User: A tyrosine lies beside two phenylalanines on the surface of ribonuclease VapC from Pseudomonadota. How does a 90-residue minibinder meet that site?

The target is: MVKPLFDTNVLVDYLNAVPEARTELQRYTEKAISIITWMEVMVGVNQDLEAATRSFLSGFDLIGVDERIAERAVSLRRNHRIKLPDAIIRATAQVHAMLLVTRNIRDFPAGDPGIRAPYKL

The starting binder is: SDKEIRKLAAKIFKELKKAMPEDAEIIEALEKTKGKTTALQEGKNLLQIIRALEFQAEPGTISKKLEKLIKKMEKLVDIKEKAEKKEKNQ

Predicted structure:
Amino acid sequence: MVKPLFDTNVLVDYLNAVPEARTELQRYTEKAISIITWMEVMVGVNQDLEAATRSFLSGFDLIGVDERIAERAVSLRRNHRIKLPDAIIRATAQVHAMLLVTRNIRDFPAGDPGIRAPYKL
Amino acid sequence: SDKEIRKLAAKIFKELKKAMPEDAEIIEALEKTKGKTTALQEGKNLLQIIRALEFQAEPGTISKKLEKLIKKMEKLVDIKEKAEKKEKNQ
């Protein structure tokens, strides 16, 4: 019953019709994303697809960055040398006790039990 | 072929607007871009908009007929994309 927080790459895979991403998203009825993921998807979207993409993103609970998440992200960035956007995403999942679902486990600290990497491409 | 992708896209746009009338304006806006895109890009954009719009759609919104057309487009786009990637790398 742990609520998933999806990393950007899973959402992009879904929009690109990767069947494993569709299967993974269908596992859960309630789904969350970080505001960072929202921004990364929107930055990469074709202008002609913007309205449809906003509709898709509205299917996720959107979690902003508060002070708790920010402090945790700084610690993760410093201690593990992961990119700050990834650190914010991981921190969001940790602060909210969510399962981080990603295709690229290498972007995050090794051996983290709060991370699920359900498929490779 | 490019002609095959364009013809299939036209069929899918028509069926998609019938299946998702609340999204018809969004679908029509994408359809109007075909003069500005390659056949491959049109097919990719169409598949992407379908995934985006169906995410919250009720089960059964996409008919079996439409599902078959979508799967055919997925195959054509995959073949075309791989062919273009190979030519570019050579």

Advisor: Every structure and binding outcome here is a computed prediction, with no experimental measurement behind it. The binder's third helix runs across target Y14, F56 and F60 and reaches L49 and A52 on a target helix. Its second helix meets the target from D48 to A52. Each variant is compared with the incumbent, the best design so far.

User: Binder F55, in the third helix, rests against target Y14, L25, K31, F56, G59 and F60. What does F55E do?

Advisor: It is predicted to weaken binding greatly, and no reliable bound arrangement emerges. A charged carboxylate is probably a poor substitute for a ring in this largely hydrophobic pocket.

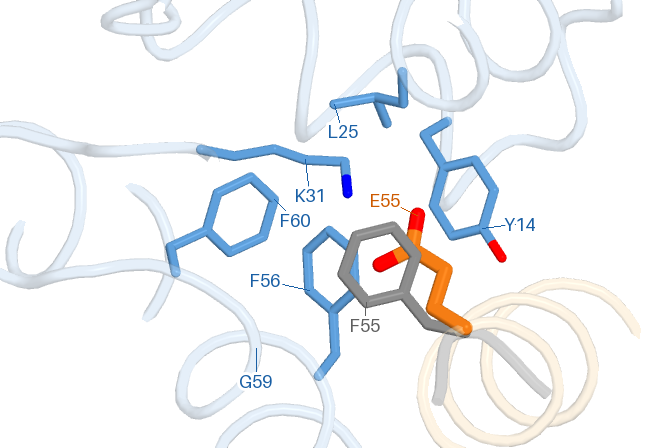
F55E laid onto the earlier pose near target Y14, F56 and F60, with the old side chain gray, the new one orange and target residues blue. Dashes in these pictures mark polar contacts in a single prediction; a bond that most other predictions lack is treated as absent in the text.

User: On the same helix, N45 touches target L49 and E54 forms a salt bridge with target R22. What about N45M with E54Y?

Advisor: The pair is computed to be highly unfavorable. The binder cannot be placed with confidence, so contacts cannot tell us which edit is responsible.

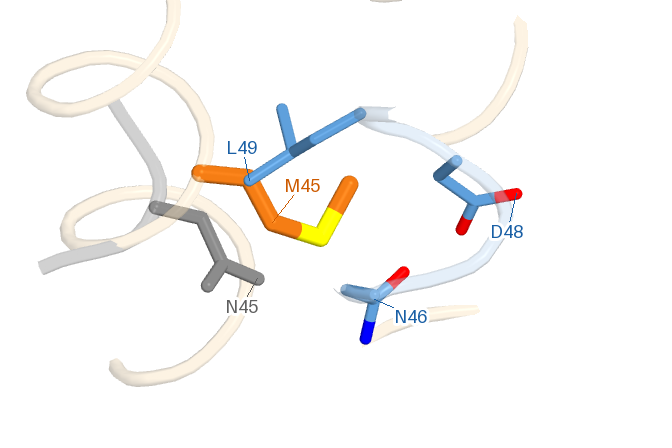
N45M beside target N46, D48 and L49.

User: T37 sits in a binder loop and has no lasting contact with the target. How does T37Y fare?

Advisor: It is predicted to strengthen binding greatly and becomes the incumbent. Y37 lies against target N46 and D48 and hydrogen-bonds to both, while binder K36 gains a salt bridge to D48. Tyrosine seems to span a gap that threonine cannot, offering both a packing surface and a hydroxyl.

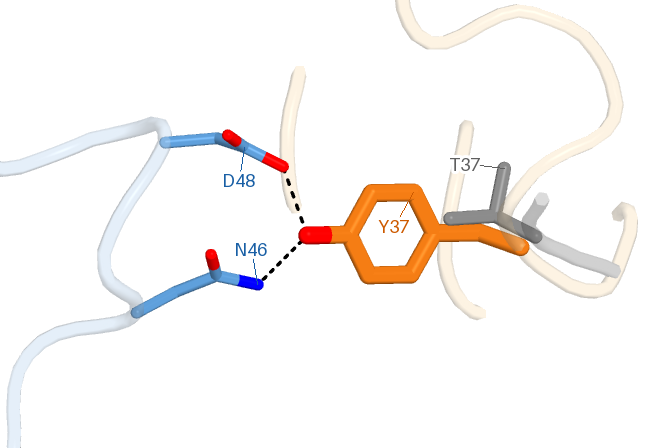
T37Y with target N46 and D48.

User: Suppose N45M, at the contact with target L49, accompanies F55I in the aromatic pocket.

Advisor: That variant is predicted to be severely damaging. M45 still touches L49, but I55 reaches only target Y14 and F56. An underfilled pocket is a plausible cause, though the edits are not separated.

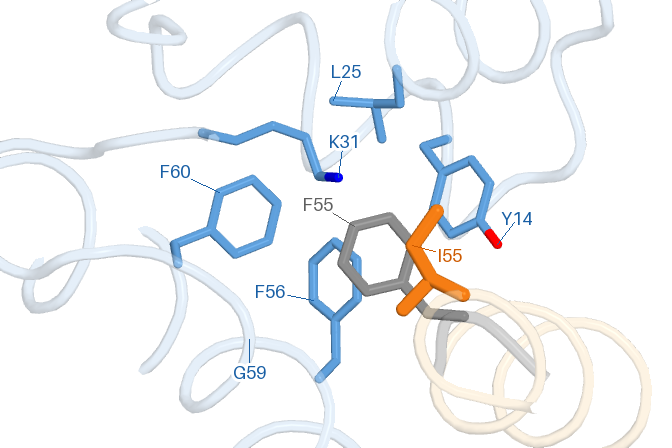
F55I among target Y14, L25, F56 and F60.

User: Binder Q48 lies against target L15 and L49, and E54 pairs with target R22. What follows from Q48I with E54L?

Advisor: Predicted binding is essentially unchanged, so the incumbent stays. I48 keeps only L49, L54 just grazes target Y14, and binder R51 gains a hydrogen bond to the target L15 backbone. The salt bridge appears dispensable, at least in this combination.

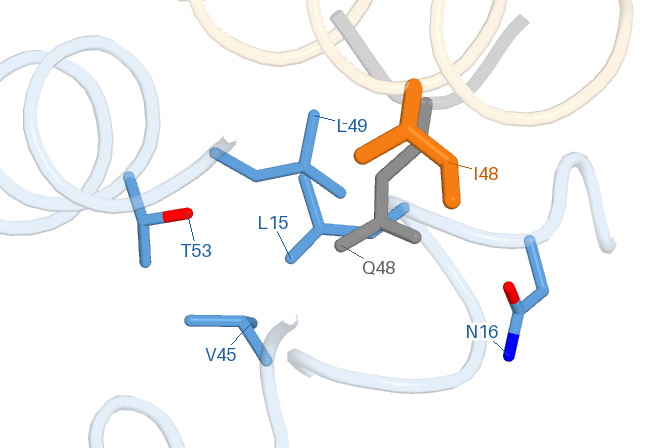
Q48I near target L15, N16 and L49.

User: And N45I with E54V, changing the binder's partners for target L49 and R22?

Advisor: Binding is predicted to weaken sharply, leaving no dependable model of the complex. Both new residues branch at the beta carbon, which tends to suit helices poorly, but that is only a possible reason.

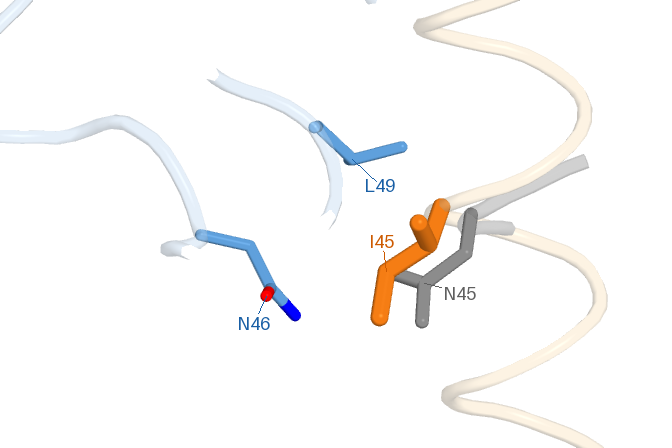
N45I laid onto the earlier pose beside target N46 and L49.

User: Binder Q56 hydrogen-bonds to target S58 and the S55 backbone, and touches G59. What happens with Q56N?

Advisor: This edit is computed to be favorable and is carried forward. N56 retains only the bond to the S55 backbone. The shorter amide may make that bond with less loss of flexibility, but the contacts alone do not explain the gain.

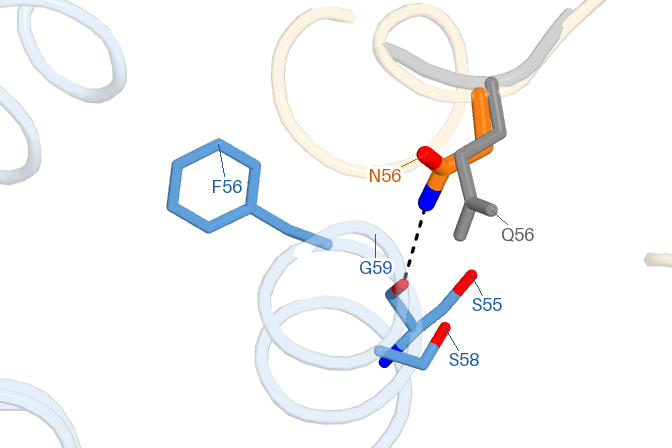
Q56N alongside target S55, S58 and G59.

User: In the binder's second helix, L30 leans on target L49. Does L30F matter?

Advisor: It is predicted to be tolerated, without benefit, and is not kept. F30 meets the same leucine, so the larger ring seems to find little extra to hold. Some shifts around binder R51 also bring no net change.

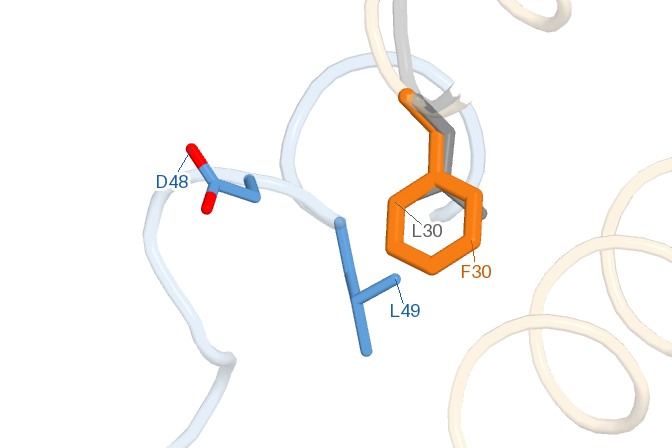
L30F next to target D48 and L49.

User: Binder F55 now contacts target Y14, L25, K31, F56 and F60. What about F55G?

Advisor: A large loss of binding is predicted. Glycine makes a backbone hydrogen bond to Y14 but has no side chain to fill the pocket, and it may also loosen the helix.

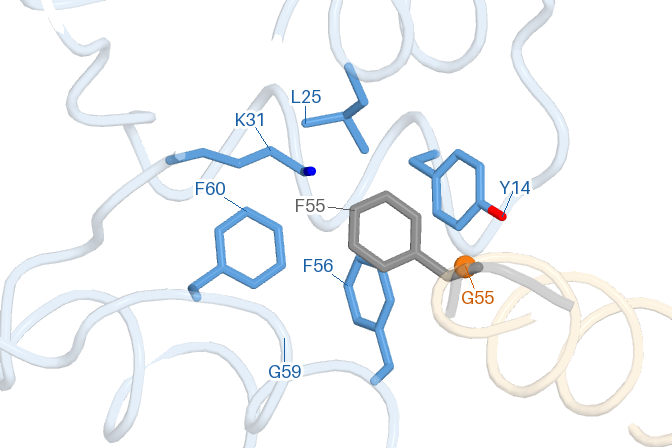
F55G at the pocket lined by target Y14, L25, F56 and F60.

User: Binder I26, in the second helix, covers target A51 and A52, while N56 bonds to the target S55 backbone. How do I26D and N56S do together?

Advisor: They are computed to be strongly unfavorable. D26 only brushes A51, and S56 has no consistent partner. Aspartate is a poor match for alanine methyl groups and serine may be too short for the hydrogen bond, so either could contribute.

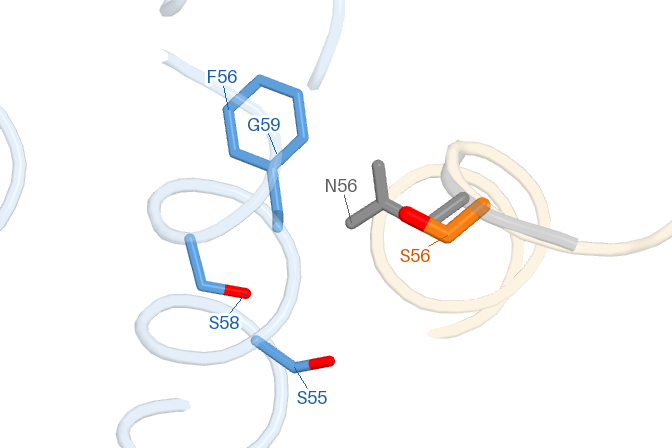
N56S near target S55, S58 and G59.

User: K36 in the binder loop has that salt bridge to target D48. What does K36R change?

Advisor: The edit is computed to be neutral, and lysine stays. Arginine forms the same bridge, suggesting that either positive side chain serves.

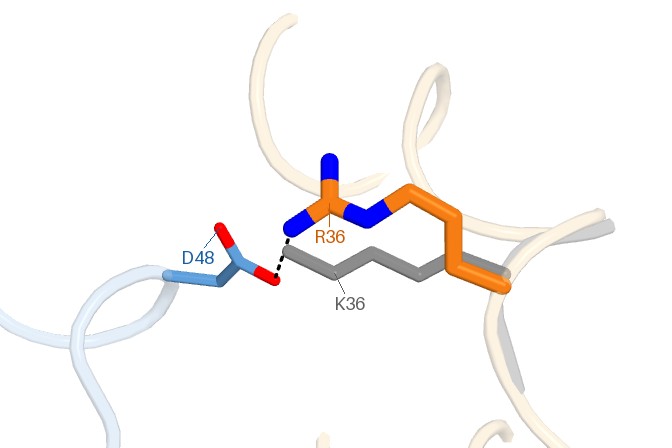
K36R facing target D48.

User: Binder A29 has no regular target contact. Binder R51 lies on target Y14, bonds to it through its own backbone, and sits near target R22. What about A29G with R51W?

Advisor: The pair is predicted to be advantageous, and both edits enter the incumbent. W51 keeps the Y14 interactions and spreads over target A17, V18 and R22, while G29 stays out of contact. Replacing a positive charge near R22 with a nonpolar surface may help, although this variant cannot assign the credit to one edit.

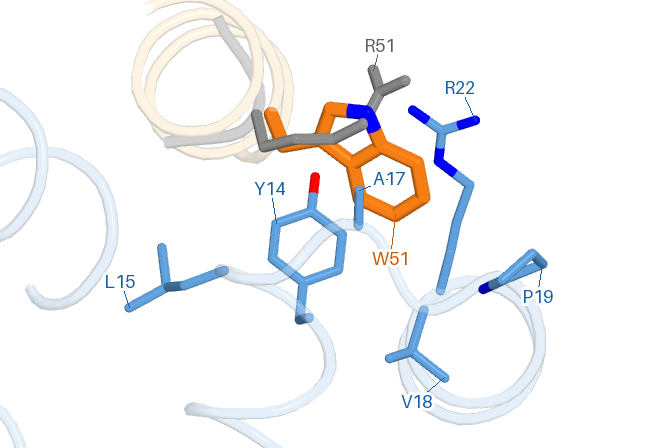
R51W among target Y14, A17, V18 and R22.

User: Binder I49 sits against target L49 and A52, and F55 occupies the pocket. What comes of I49G plus F55V?

Advisor: Together they are predicted to weaken binding greatly. G49 hardly reaches its former partners, and V55 keeps only target Y14 and F56. Losing hydrophobic packing in two places is the likely cost.

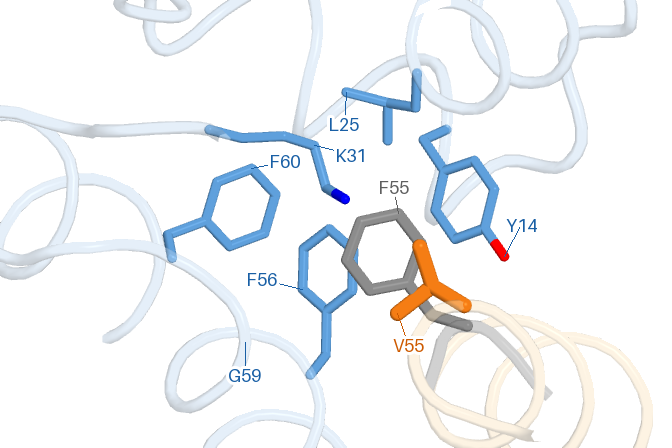
F55V with target Y14, L25, F56 and F60.

User: The binder's A52 touches the target's own A52. How does A52T fare?

Advisor: It is computed to be unfavorable. T52 adds contacts with target L15 and F56, yet binder N45 loses target L49 and W51 loses target V18. A branched side chain at this close approach may nudge the helix out of position.

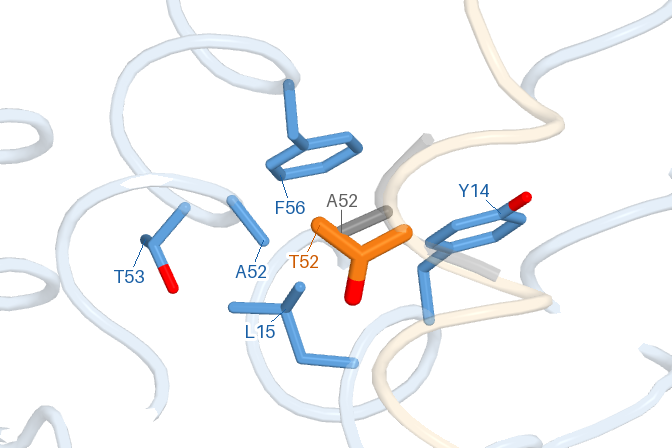
Binder A52T opposite target L15, A52 and F56.

User: Binder W51 covers target Y14, A17, V18 and R22. What about W51M?

Advisor: Predicted binding stays about level, so tryptophan remains. M51 preserves the backbone bond to Y14 and the packing against Y14 and A17. The ring's further reach to V18 and R22 therefore seems unnecessary, and a flexible nonpolar chain may be enough.

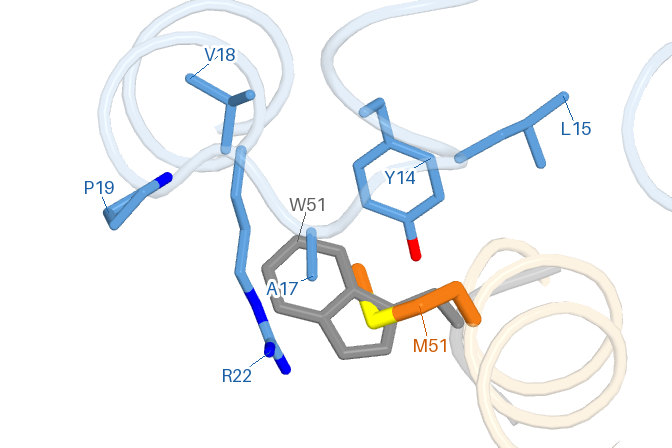
W51M near target Y14, A17, V18 and R22.

User: What does N45R do on its own, where the binder's asparagine touches target L49?

Advisor: It is predicted to be damaging. R45 leaves L49 to touch target N46 and form a salt bridge with D48. Meanwhile, binder Y37 loses its hydrogen bond to N46, and L30 loses target L49. The new charge pair apparently fails to repay the disturbance to its neighbors.

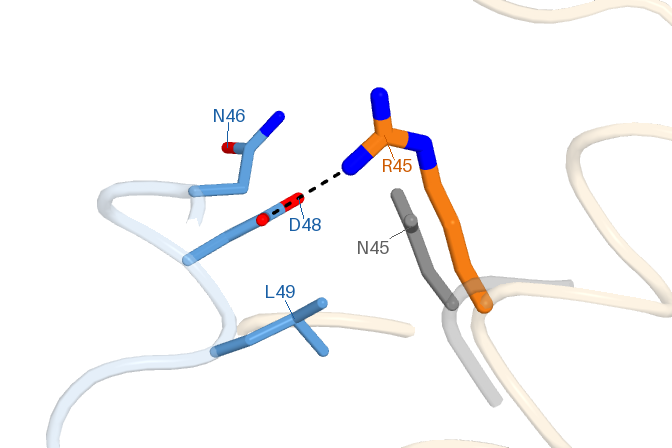
N45R beside target N46, D48 and L49.

User: And F55V alone, replacing the binder ring that spans target Y14, L25, K31, F56 and F60?

Advisor: This single edit is computed to be very unfavorable. Valine holds Y14 and F56 but misses the rest, and binder L53 slips off target A52. Hydrophobic character without phenylalanine's reach appears insufficient.

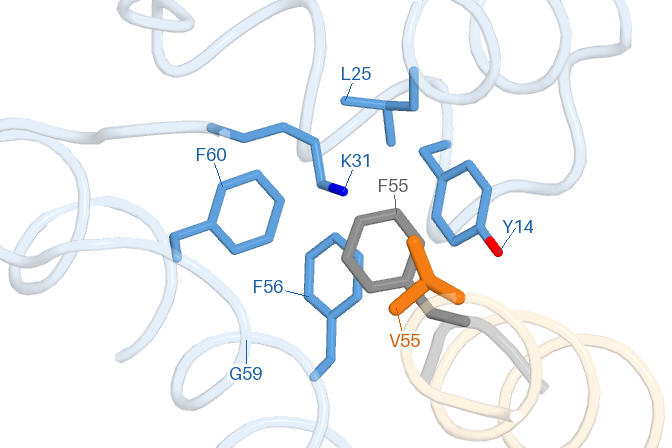
F55V amid target Y14, L25, K31, F56 and F60.

User: How does F55E, at those same pocket contacts, behave in the present incumbent?

Advisor: It is predicted to weaken binding, though less drastically than in the starting design. E55 touches target Y14 and F56 and forms a salt bridge with K31, but loses L25 and F60. The edits kept elsewhere may now hold the binder in place, while the bridge seems unable to replace aromatic packing.

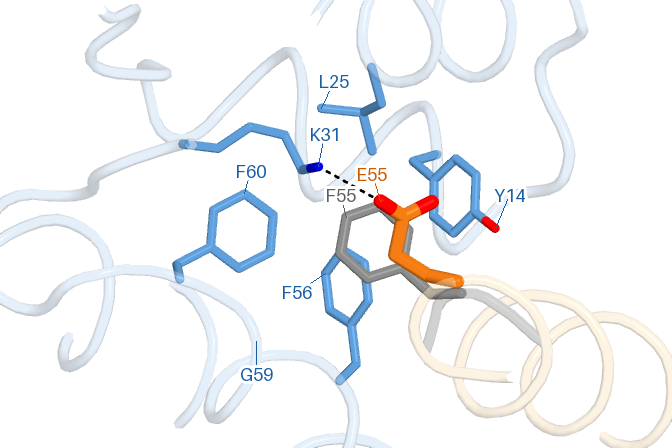
F55E with target Y14, K31 and F56.

User: Binder Q48 contacts target L15 and L49, and binder I49 contacts target L49 and A52. What about Q48S with I49M?

Advisor: This variant is predicted to strengthen binding and becomes the incumbent. S48 hydrogen-bonds to the L15 backbone while still touching L49, M49 rests on target A52, and binder L30 gains contact with target D48. A short hydrogen-bond donor beside an adaptable hydrophobic chain may seat the helix better, but their separate contributions are unknown.

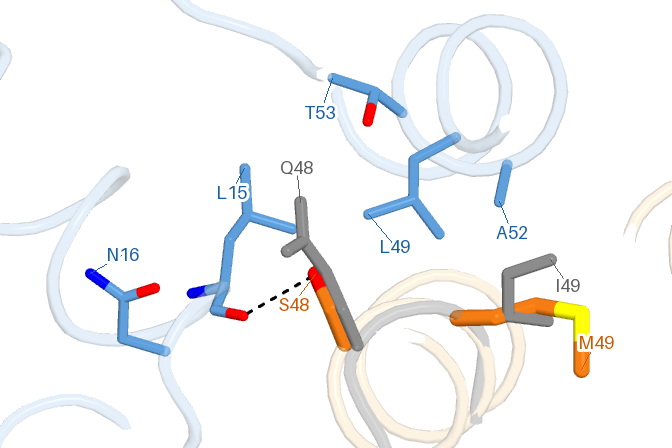
Q48S and I49M against target L15, L49 and A52.

User: Which design comes out best overall?

Advisor: That one, carrying A29G, T37Y, Q48S, I49M, R51W and Q56N. It is predicted to bind far better than the start, with a confidently modelled interface.

Its sequence is: SDKEIRKLAAKIFKELKKAMPEDAEIIEGLEKTKGKYTALQEGKNLLSMIWALEFNAEPGTISKKLEKLIKKMEKLVDIKEKAEKKEKNQ

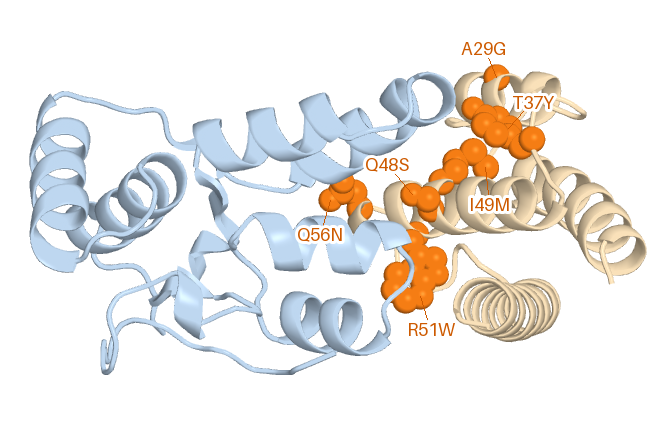
The whole final complex, with the target pale blue, the binder pale orange and side chains that differ from the start as orange spheres.

User: What does this target want from a binder?

Advisor: The predictions favor phenylalanine at binder position 55, filling the pocket of target Y14, L25, K31, F56 and F60. They also strongly favor tyrosine at 37, bonding to target N46 and D48, with either lysine or arginine at 36 to pair with D48. At 56 they prefer asparagine to glutamine against the target S55 backbone, and at 52 alanine to threonine.

Other preferences rest partly on paired edits and are less certain. They include tryptophan or methionine at 51 over target Y14 and A17, serine at 48 together with methionine at 49, and a hydrophobic residue at 26 against the target's alanines.

The predictions argue against smaller or acidic residues at 55 and against arginine at 45, where asparagine remains the safest choice. They also caution against valuing a new contact or salt bridge in isolation, since it may cost the packing and hydrogen bonds already in place.